Designing a minibinder against an aspartate carbamoyltransferase regulatory chain

An exposed β-strand edge poses a mixed chemical problem: its backbone needs hydrogen-bond partners, while the side chains around it range from oily to charged. The aspartate carbamoyltransferase regulatory chain of Candidatus Diapherotrites archaeon presents such an edge, beside a partly hydrophobic helix and an acidic loop.

Target sequence: MNKDDIRLTPISNGTVLDHLPVGTALRIIEILGLEKAEDAVTVAINTESKSLGRKDLMFIEGKALTKEEIDKIGLIAENGTMNIIEKKEVKKKEKISLPKQASGLIKCVNPKCITNIESLPTKFTLTQNPLKAKCQYCEKTISGEEIFKAIQ

Starting binder, 65 residues: MSEEEFKKLVEEIVERFLELAKKIKNLKYIPIEYDNGDLFVSLSYEKSKNKEVRLSIYVSRSSSN

Predicted complex (target, then binder):
Amino acid sequence: MNKDDIRLTPISNGTVLDHLPVGTALRIIEILGLEKAEDAVTVAINTESKSLGRKDLMFIEGKALTKEEIDKIGLIAENGTMNIIEKKEVKKKEKISLPKQASGLIKCVNPKCITNIESLPTKFTLTQNPLKAKCQYCEKTISGEEIFKAIQ
Amino acid sequence: MSEEEFKKLVEEIVERFLELAKKIKNLKYIPIEYDNGDLFVSLSYEKSKNKEVRLSIYVSRSSSN
């Protein structure tokens, strides 16, 4: 068992996002719209991590993440850990990974792209090192902060 | 992390937190506390009649060399 893994949680049911790169938790709040959350959200930024040195950690009461939400988080916090909490216990633990394609997750920044003109679902091919997203319709490529700002 | 890096992190956190607060209707209060280098900020708002929700953010200072 990794000593850095969470075993006990202050929330009763919901999701704990662990092993997040420092500084990504606020972006995740924005992406998930957690300012409109139905229940408490607690975020620890720049906390100690044996595996990473420092990390961000999020406790999200009363919310199970959808596949779409998990994929969005993977765009900014690859290798994070998602813990599903039931009755104050970790019931399931999953590693968050970057999908090879982002379907419907990223708005194309090209106003002339057919996905913007006809309101079609977007499709992007993702590559890493560095992280880049290429629109499969108009071939426009965005990276870094552009990707984060374009997440829908 | 260095003192400079931590300062930049705190500045970004505060900036984003305030922008987030502007989006919230029925915001009740925003405590900001600094204790021994750690930062605590919180938002409390009324989600619906008689239901208050809290978003709490704790920022830990690195013990740096």
């Amino acid at each position: 068992m990794n000593k850095d893994d969470i075993r006990l949680t202050p929330i009763s049911n919901g999701t704990v996002l662990d092993h997040l790169p420092v500084g990504t938790a606020l972006r995740i709040i924005e992406i998930l719209g957690l300012e409109k959350a139905e229940d408490a959200v607690t975020v620890a930024i720049n906390t100690e991590s044996k595996s990473l040195g420092r990390k961000d950690l999020m406790f999200i009461e009363g919310k199970a993440l959808t596949k779409e939400e998990i994929d969005k988080i993977g765009l900014i916090a690859e290798n994070g850990t998602m813990n599903i909490i039931e009755k104050k216990e970790v019931k399931k633990k999953e590693k968050i990974s970057l999908p090879k394609q982002a379907s419907g997750l990223i708005k194309c920044v090209n106003p002339k792209c057919i996905t913007n003109i006809e309101s079609l679902p977007t499709k992007f091919t993702l590559t890493q090192n560095p992280l880049k997203a290429k629109c499969q319709y108009c071939e426009k490529t965005i990276s870094g902060e552009e990707i984060f700002k374009a997440i829908q | 992390m260095s003192e400079e890096e931590f300062k930049k992190l705190v500045e970004e956190i505060v900036e984003r937190f305030l922008e987030l607060a502007k989006k919230i209707k029925n915001l009740k209060y925003i405590p900001i506390e600094y204790d021994n280098g750690d930062l605590f900020v919180s938002l409390s708002y009324e989600k619906s009649k008689n239901k208050e929700v809290r978003l709490s953010i704790y920022v830990s200072r690195s013990s740096s060399n």

The binder's third strand pairs with the target strand from Val41 to Ile45, its first helix covers target Leu26 and Ile29, and its lysines meet target Glu38 and Asp39. Each round makes one or more swaps in the template, the best binder so far. All structures and effects come from computation, with outcomes judged by interface scores and not by experiment.

Round 1 makes p.Arg54Pro in the third strand, where the arginine shares a backbone hydrogen bond with target Val41. Predicted affinity falls sharply, and the swap is dropped. Pro54 keeps that bond and packs against target Ala40, so the contacts do not explain the loss. Proline lacks an amide hydrogen and restricts the backbone, which probably strains the strand.

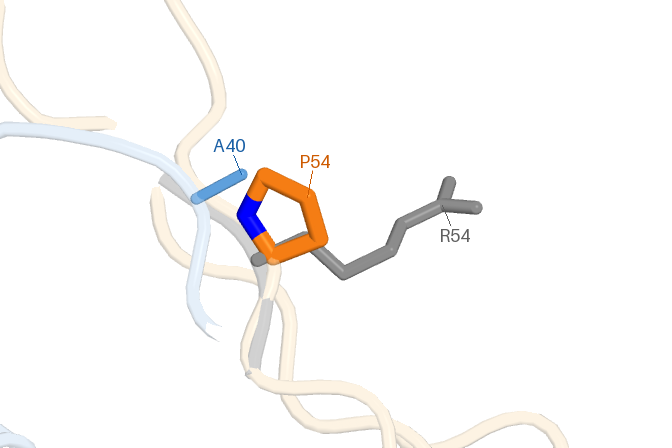
The swap p.Arg54Pro near target Ala40, with the old side chain gray, the new one orange and target residues blue. Dashes in these pictures mark polar contacts in a single prediction; only those that persist from model to model count as bonds in the text.

Round 2 tries p.Ile13Thr in the first helix, where the isoleucine rests on target Leu26 and Ile45. The swap is predicted to improve binding and enters the template. Thr13 touches only Leu26, while binder Met1 now reaches target Asn46. A smaller side chain may let the helix settle more comfortably.

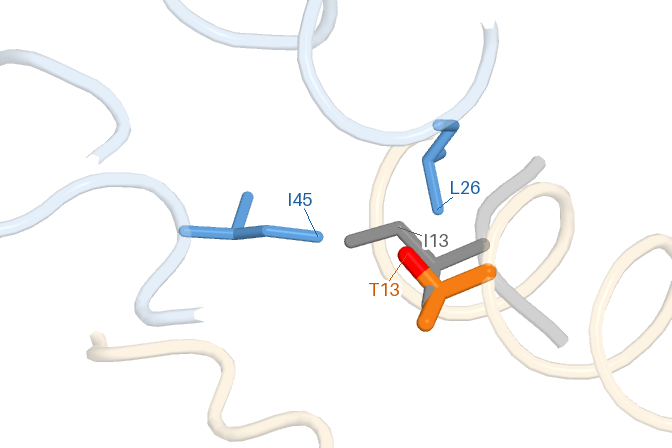
Position 13 with p.Ile13Thr, beside target Leu26 and Ile45.

Round 3 combines p.Arg16Trp, p.Lys23Asn and p.Arg54Leu. Arg16 lies on target Leu26, near the like-charged Arg27, and forms a salt bridge with target Glu30. Lys23 touches target Glu35, and Arg54 pairs with target Val41. The set is predicted to destabilize the complex greatly and is discarded. Trp16 packs on target Leu26, Ile29 and Glu30, with a hydrogen bond replacing the salt bridge. Asn23 loses steady contact, and Leu54 keeps the pairing. Removing positive charges near an acidic surface may be costly, though no swap can be singled out.

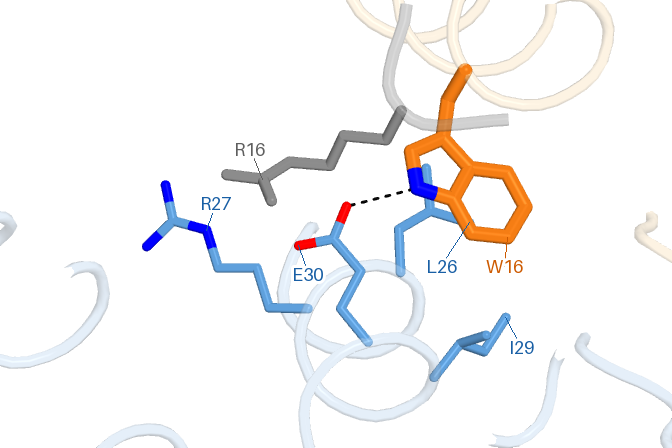
The swap p.Arg16Trp among target Leu26, Arg27, Ile29 and Glu30.

Round 4 brings p.Glu12Lys, p.Glu33Thr and p.Ser56Asp. Glu12 leans on target Leu26, Glu33 has no steady partner, and Ser56 bonds through its backbone to target Val41 and Val43. Predicted affinity is essentially unchanged, so the template stays. Lys12 only grazes Leu26, Thr33 remains unengaged, and Asp56 preserves the pairing, which needs only main-chain atoms.

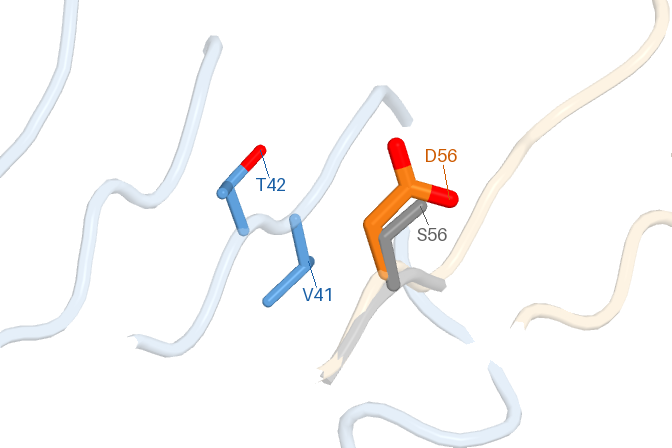
The swap p.Ser56Asp opposite target Val41 and Thr42.

Round 5 introduces p.Leu20Met at a helix position that packs against target Ile29 and Glu35. The variant is level with the template by the score and is not kept. Met20 reaches the same partners, suggesting that another nonpolar side chain of similar size can serve.

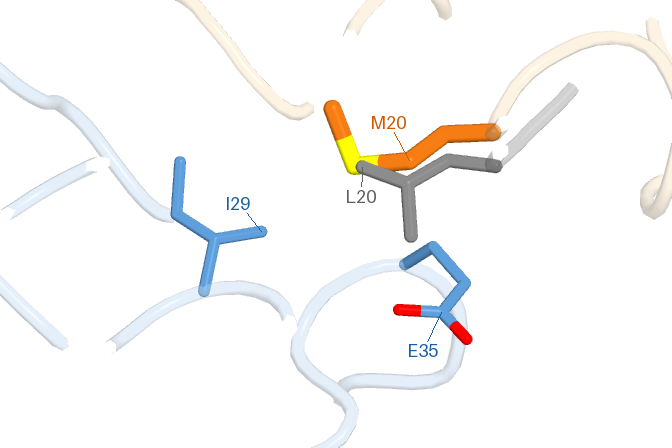
The swap p.Leu20Met beside target Ile29 and Glu35.

Round 6 tests p.Ser56Pro, in the middle of the pairing with target Val41 and Val43. It is predicted to impair binding severely and is rejected. No reliable bound arrangement emerges. Unlike aspartate, proline cannot donate a backbone hydrogen bond, so it probably breaks the shared sheet.

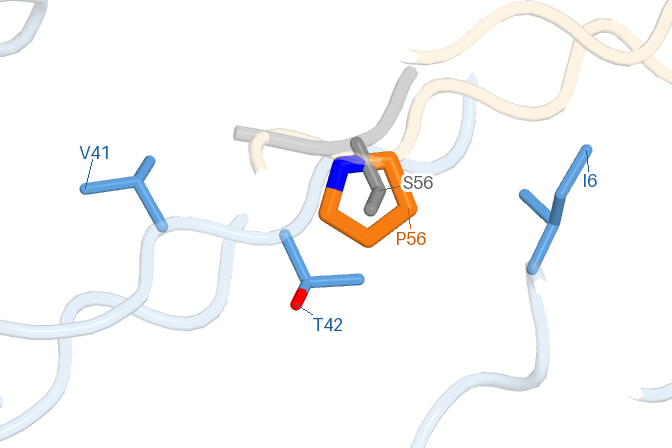
The swap p.Ser56Pro near target Ile6, Val41 and Thr42.

Round 7 makes p.Ser63Arg in the binder's tail, where the serine just brushes target Glu48. Predicted affinity holds steady, leaving the template as it is. Arg63 grazes target Glu48 and Arg54 without forming a salt bridge, and is probably too peripheral to matter.

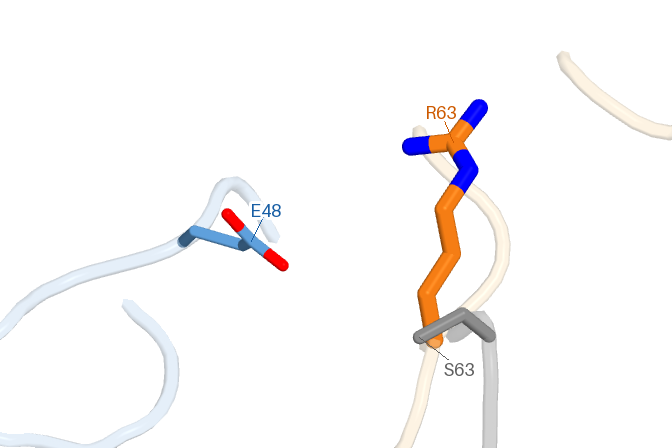
The swap p.Ser63Arg near target Glu48.

Round 8 joins p.Arg16Lys, p.Leu20Gln and p.Ser56Asp. Arg16 contacts target Leu26 and Glu30, Leu20 covers target Ile29 and Glu35, and Ser56 pairs with the target strand. Predicted affinity decreases, and the set is dropped. The binder shifts, with Lys16 and Gln20 both packing on target Glu35 and abandoning the other partners. Asp56 still pairs and was tolerated in round 4, so the helix swaps are the likelier cause.

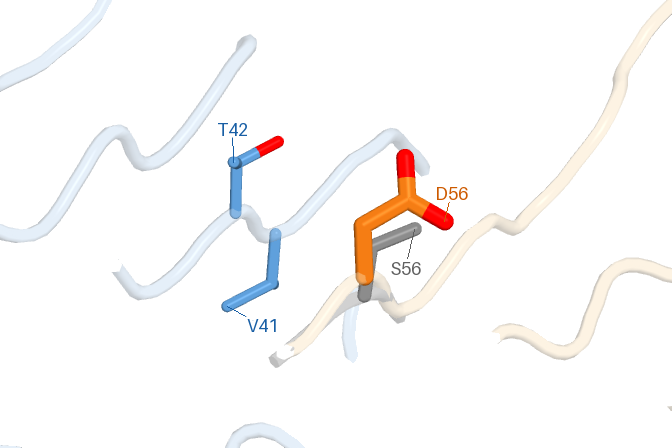
The swap p.Ser56Asp from round 8, with target Val41 and Thr42.

Round 9 tries p.Ile57Phe in the third strand, where the isoleucine packs on target Val43 and Ile45. The variant is inferior by the score and is set aside. Phe57 retains Val43 but trades Ile45 for target Ile29. The rigid ring probably fits this space less well than a compact, branched side chain.

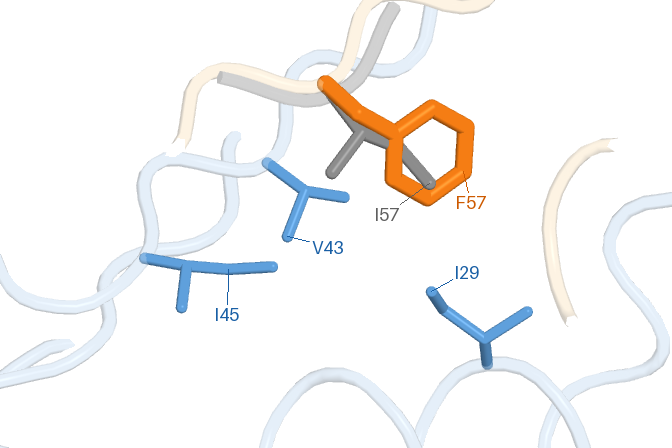
The swap p.Ile57Phe among target Ile29, Val43 and Ile45.

Round 10 replaces the same isoleucine, against target Val43 and Ile45, through p.Ile57Thr. Predicted affinity barely moves, and the template retains isoleucine. Thr57 keeps both partners. Both residues branch at the β-carbon, so shape may count for more here than strict hydrophobicity.

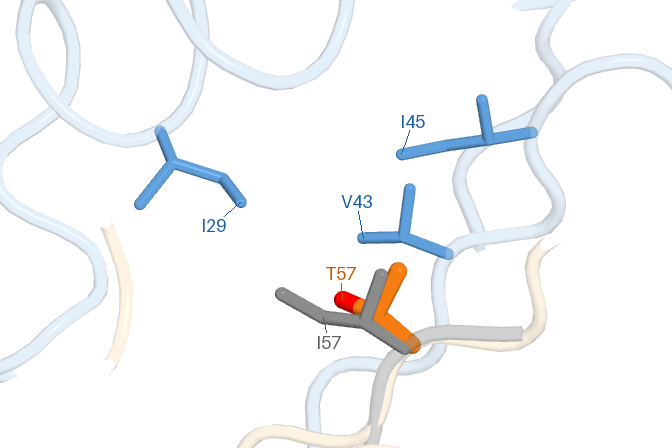
The swap p.Ile57Thr among target Ile29, Val43 and Ile45.

Round 11 makes p.Phe6Tyr early in the first helix, where the ring only skims target Asn46. The swap is predicted to stabilize the complex and is carried forward. Tyr6 touches Asn46 just as lightly, so the contacts leave the gain unexplained. A hydroxyl may simply suit this polar rim.

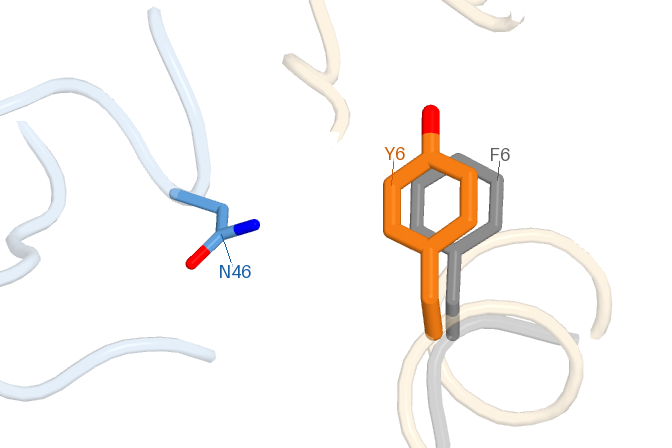
The swap p.Phe6Tyr beside target Asn46.

Round 12 tests p.Tyr29Arg in the first strand, which has no steady target contact at this position. The variant ties with the template by the score and is not adopted. Arg29 likewise finds no partner, probably lying too far from the target to matter.

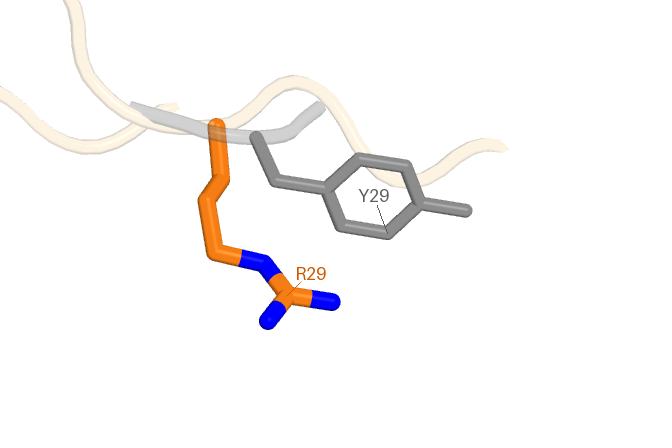
The swap p.Tyr29Arg, with no target residue close enough to draw.

Round 13 combines p.Ile24Val, p.Ile30Leu and p.Pro31His. Ile24, in a loop, packs on target Glu35, while Ile30 and Pro31 in the first strand make no steady target contact. Predicted affinity rises, and all three swaps join the template. Val24 still meets Glu35, and Leu30 and His31 remain off the interface. Elsewhere, binder Glu12 packs on target Leu26 and binder Ile57 gains target Ile29. A subtle adjustment of the fold could be responsible, but the credit cannot be divided.

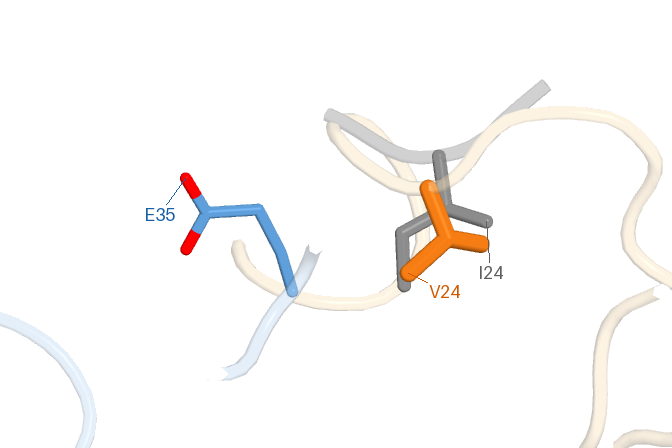
The swap p.Ile24Val next to target Glu35.

Round 14 brings p.Tyr6Lys, p.Glu12Tyr and p.Ile57Val. Tyr6 skims target Asn46, Glu12 touches target Leu26, and Ile57 packs on target Ile29, Val43 and Ile45. The combination is predicted to impair binding and is dropped. Lys6 has no steady partner, Tyr12 stays on Leu26, and Val57 no longer reaches Ile29. Binder Arg16 also leaves target Leu26. Thinner packing on the target helix may contribute, as may losing Tyr6.

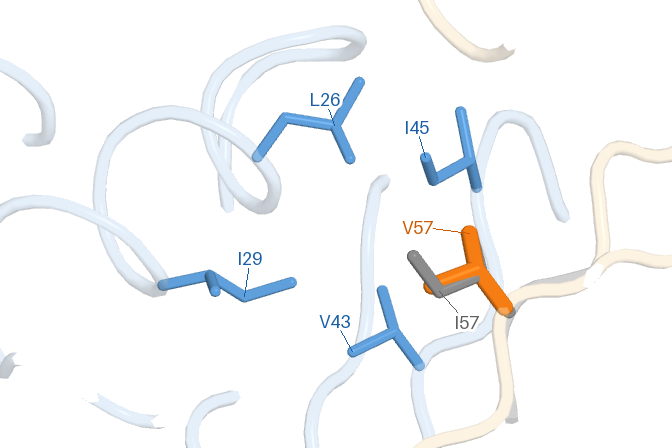
The swap p.Ile57Val with target Leu26, Ile29, Val43 and Ile45.

Round 15 applies p.Lys8Glu, p.Thr13Ile and p.Leu20Tyr along the first helix. Lys8 has no steady partner, Thr13 touches target Leu26, and Leu20 covers target Ile29 and Glu35. The variant is far inferior by the score and is discarded. Glu8 stays unengaged, Ile13 regains target Ile45, and Tyr20 exchanges Ile29 for target Leu34. Binder Lys23 and Val24 lose target Glu35. The larger ring may pry the helix away, although the set also undoes the favorable swap of round 2.

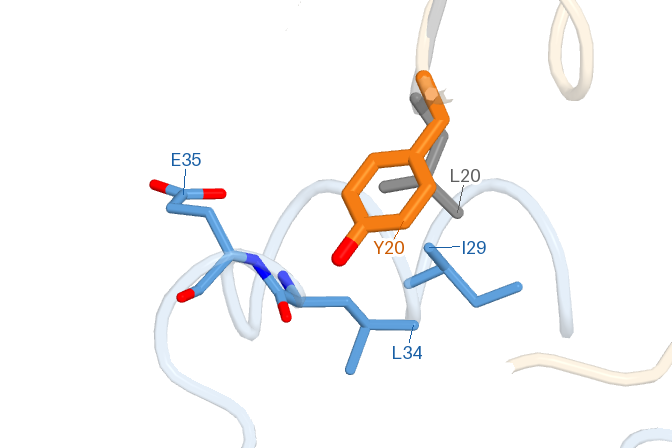
The swap p.Leu20Tyr near target Ile29, Leu34 and Glu35.

Round 16 makes p.Leu20Arg alone, again replacing the leucine on target Ile29 and Glu35. Predicted affinity decreases steeply, and the leucine stays. Arg20 hydrogen-bonds to the backbone of Ile29 but loses the packing. Binder Tyr45 also loses its bond to target Ala37, and binder Lys51 its salt bridge with target Asp39. A long, charged side chain in this nonpolar spot probably disturbs the hold on the neighboring loop.

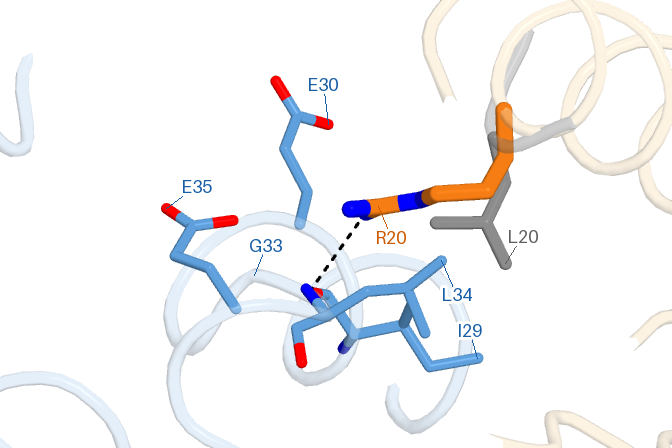
The swap p.Leu20Arg with target Ile29, Glu30, Gly33, Leu34 and Glu35.

Round 17 tries p.Lys51Arg in the third strand, where the lysine bonds to the backbone of target Glu38 and forms a salt bridge with target Asp39. Predicted affinity is about the same, and the template stands. Arg51 reproduces both interactions, suggesting that either positive side chain serves.

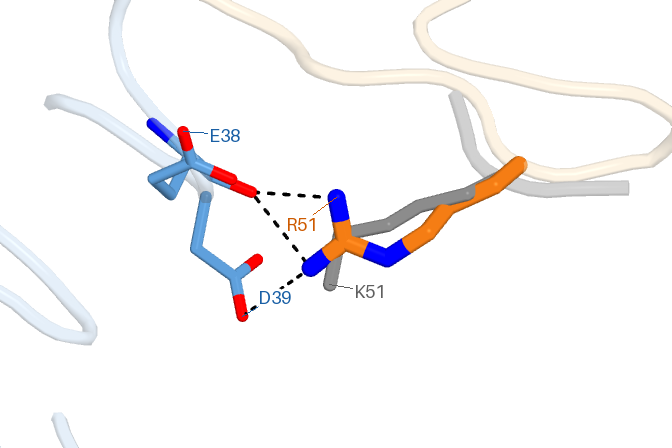
The swap p.Lys51Arg beside target Glu38 and Asp39.

The best design is the template from round 13, carrying p.Phe6Tyr, p.Ile13Thr, p.Ile24Val, p.Ile30Leu and p.Pro31His. It is far superior to the starting binder by the score, and its interface is predicted with confidence.

Final binder: MSEEEYKKLVEETVERFLELAKKVKNLKYLHIEYDNGDLFVSLSYEKSKNKEVRLSIYVSRSSSN

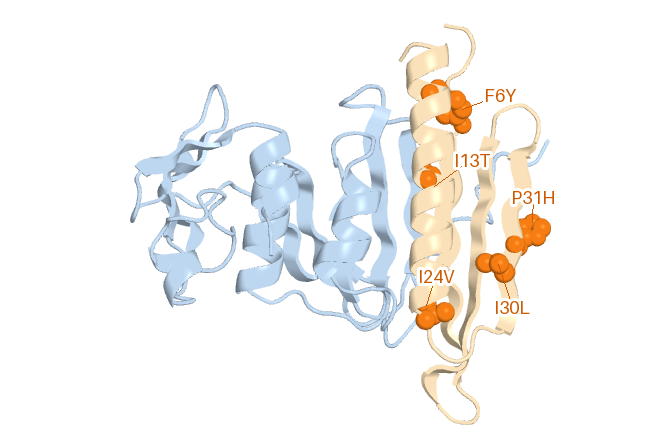
The final complex, with the target pale blue, the binder pale orange and the changed side chains as orange spheres.

For this target, the predictions favor an uninterrupted strand at binder positions 54 to 60, paired with target Val41, Val43 and Ile45, with no proline at 54 or 56. Along it, binder Leu55, Ile57 and Val59 supply nonpolar packing, and Tyr58 rests on target Arg7, Leu8 and Thr42. Position 57 does better with isoleucine or threonine than with phenylalanine.

On the binder helix, the predictions favor threonine over isoleucine at 13 and tyrosine over phenylalanine at 6. Position 20 wants leucine or methionine against target Ile29. Arginine there is strongly disfavored, and glutamine and tyrosine appear only in inferior combinations. Positive side chains complete the interface: binder Arg16 meets target Glu30, binder Lys47 meets target Glu38, and lysine or arginine at 51 meets target Asp39. These salt bridges are worth preserving, whereas adding arginine at outlying binder positions 29 or 63 brings no predicted gain.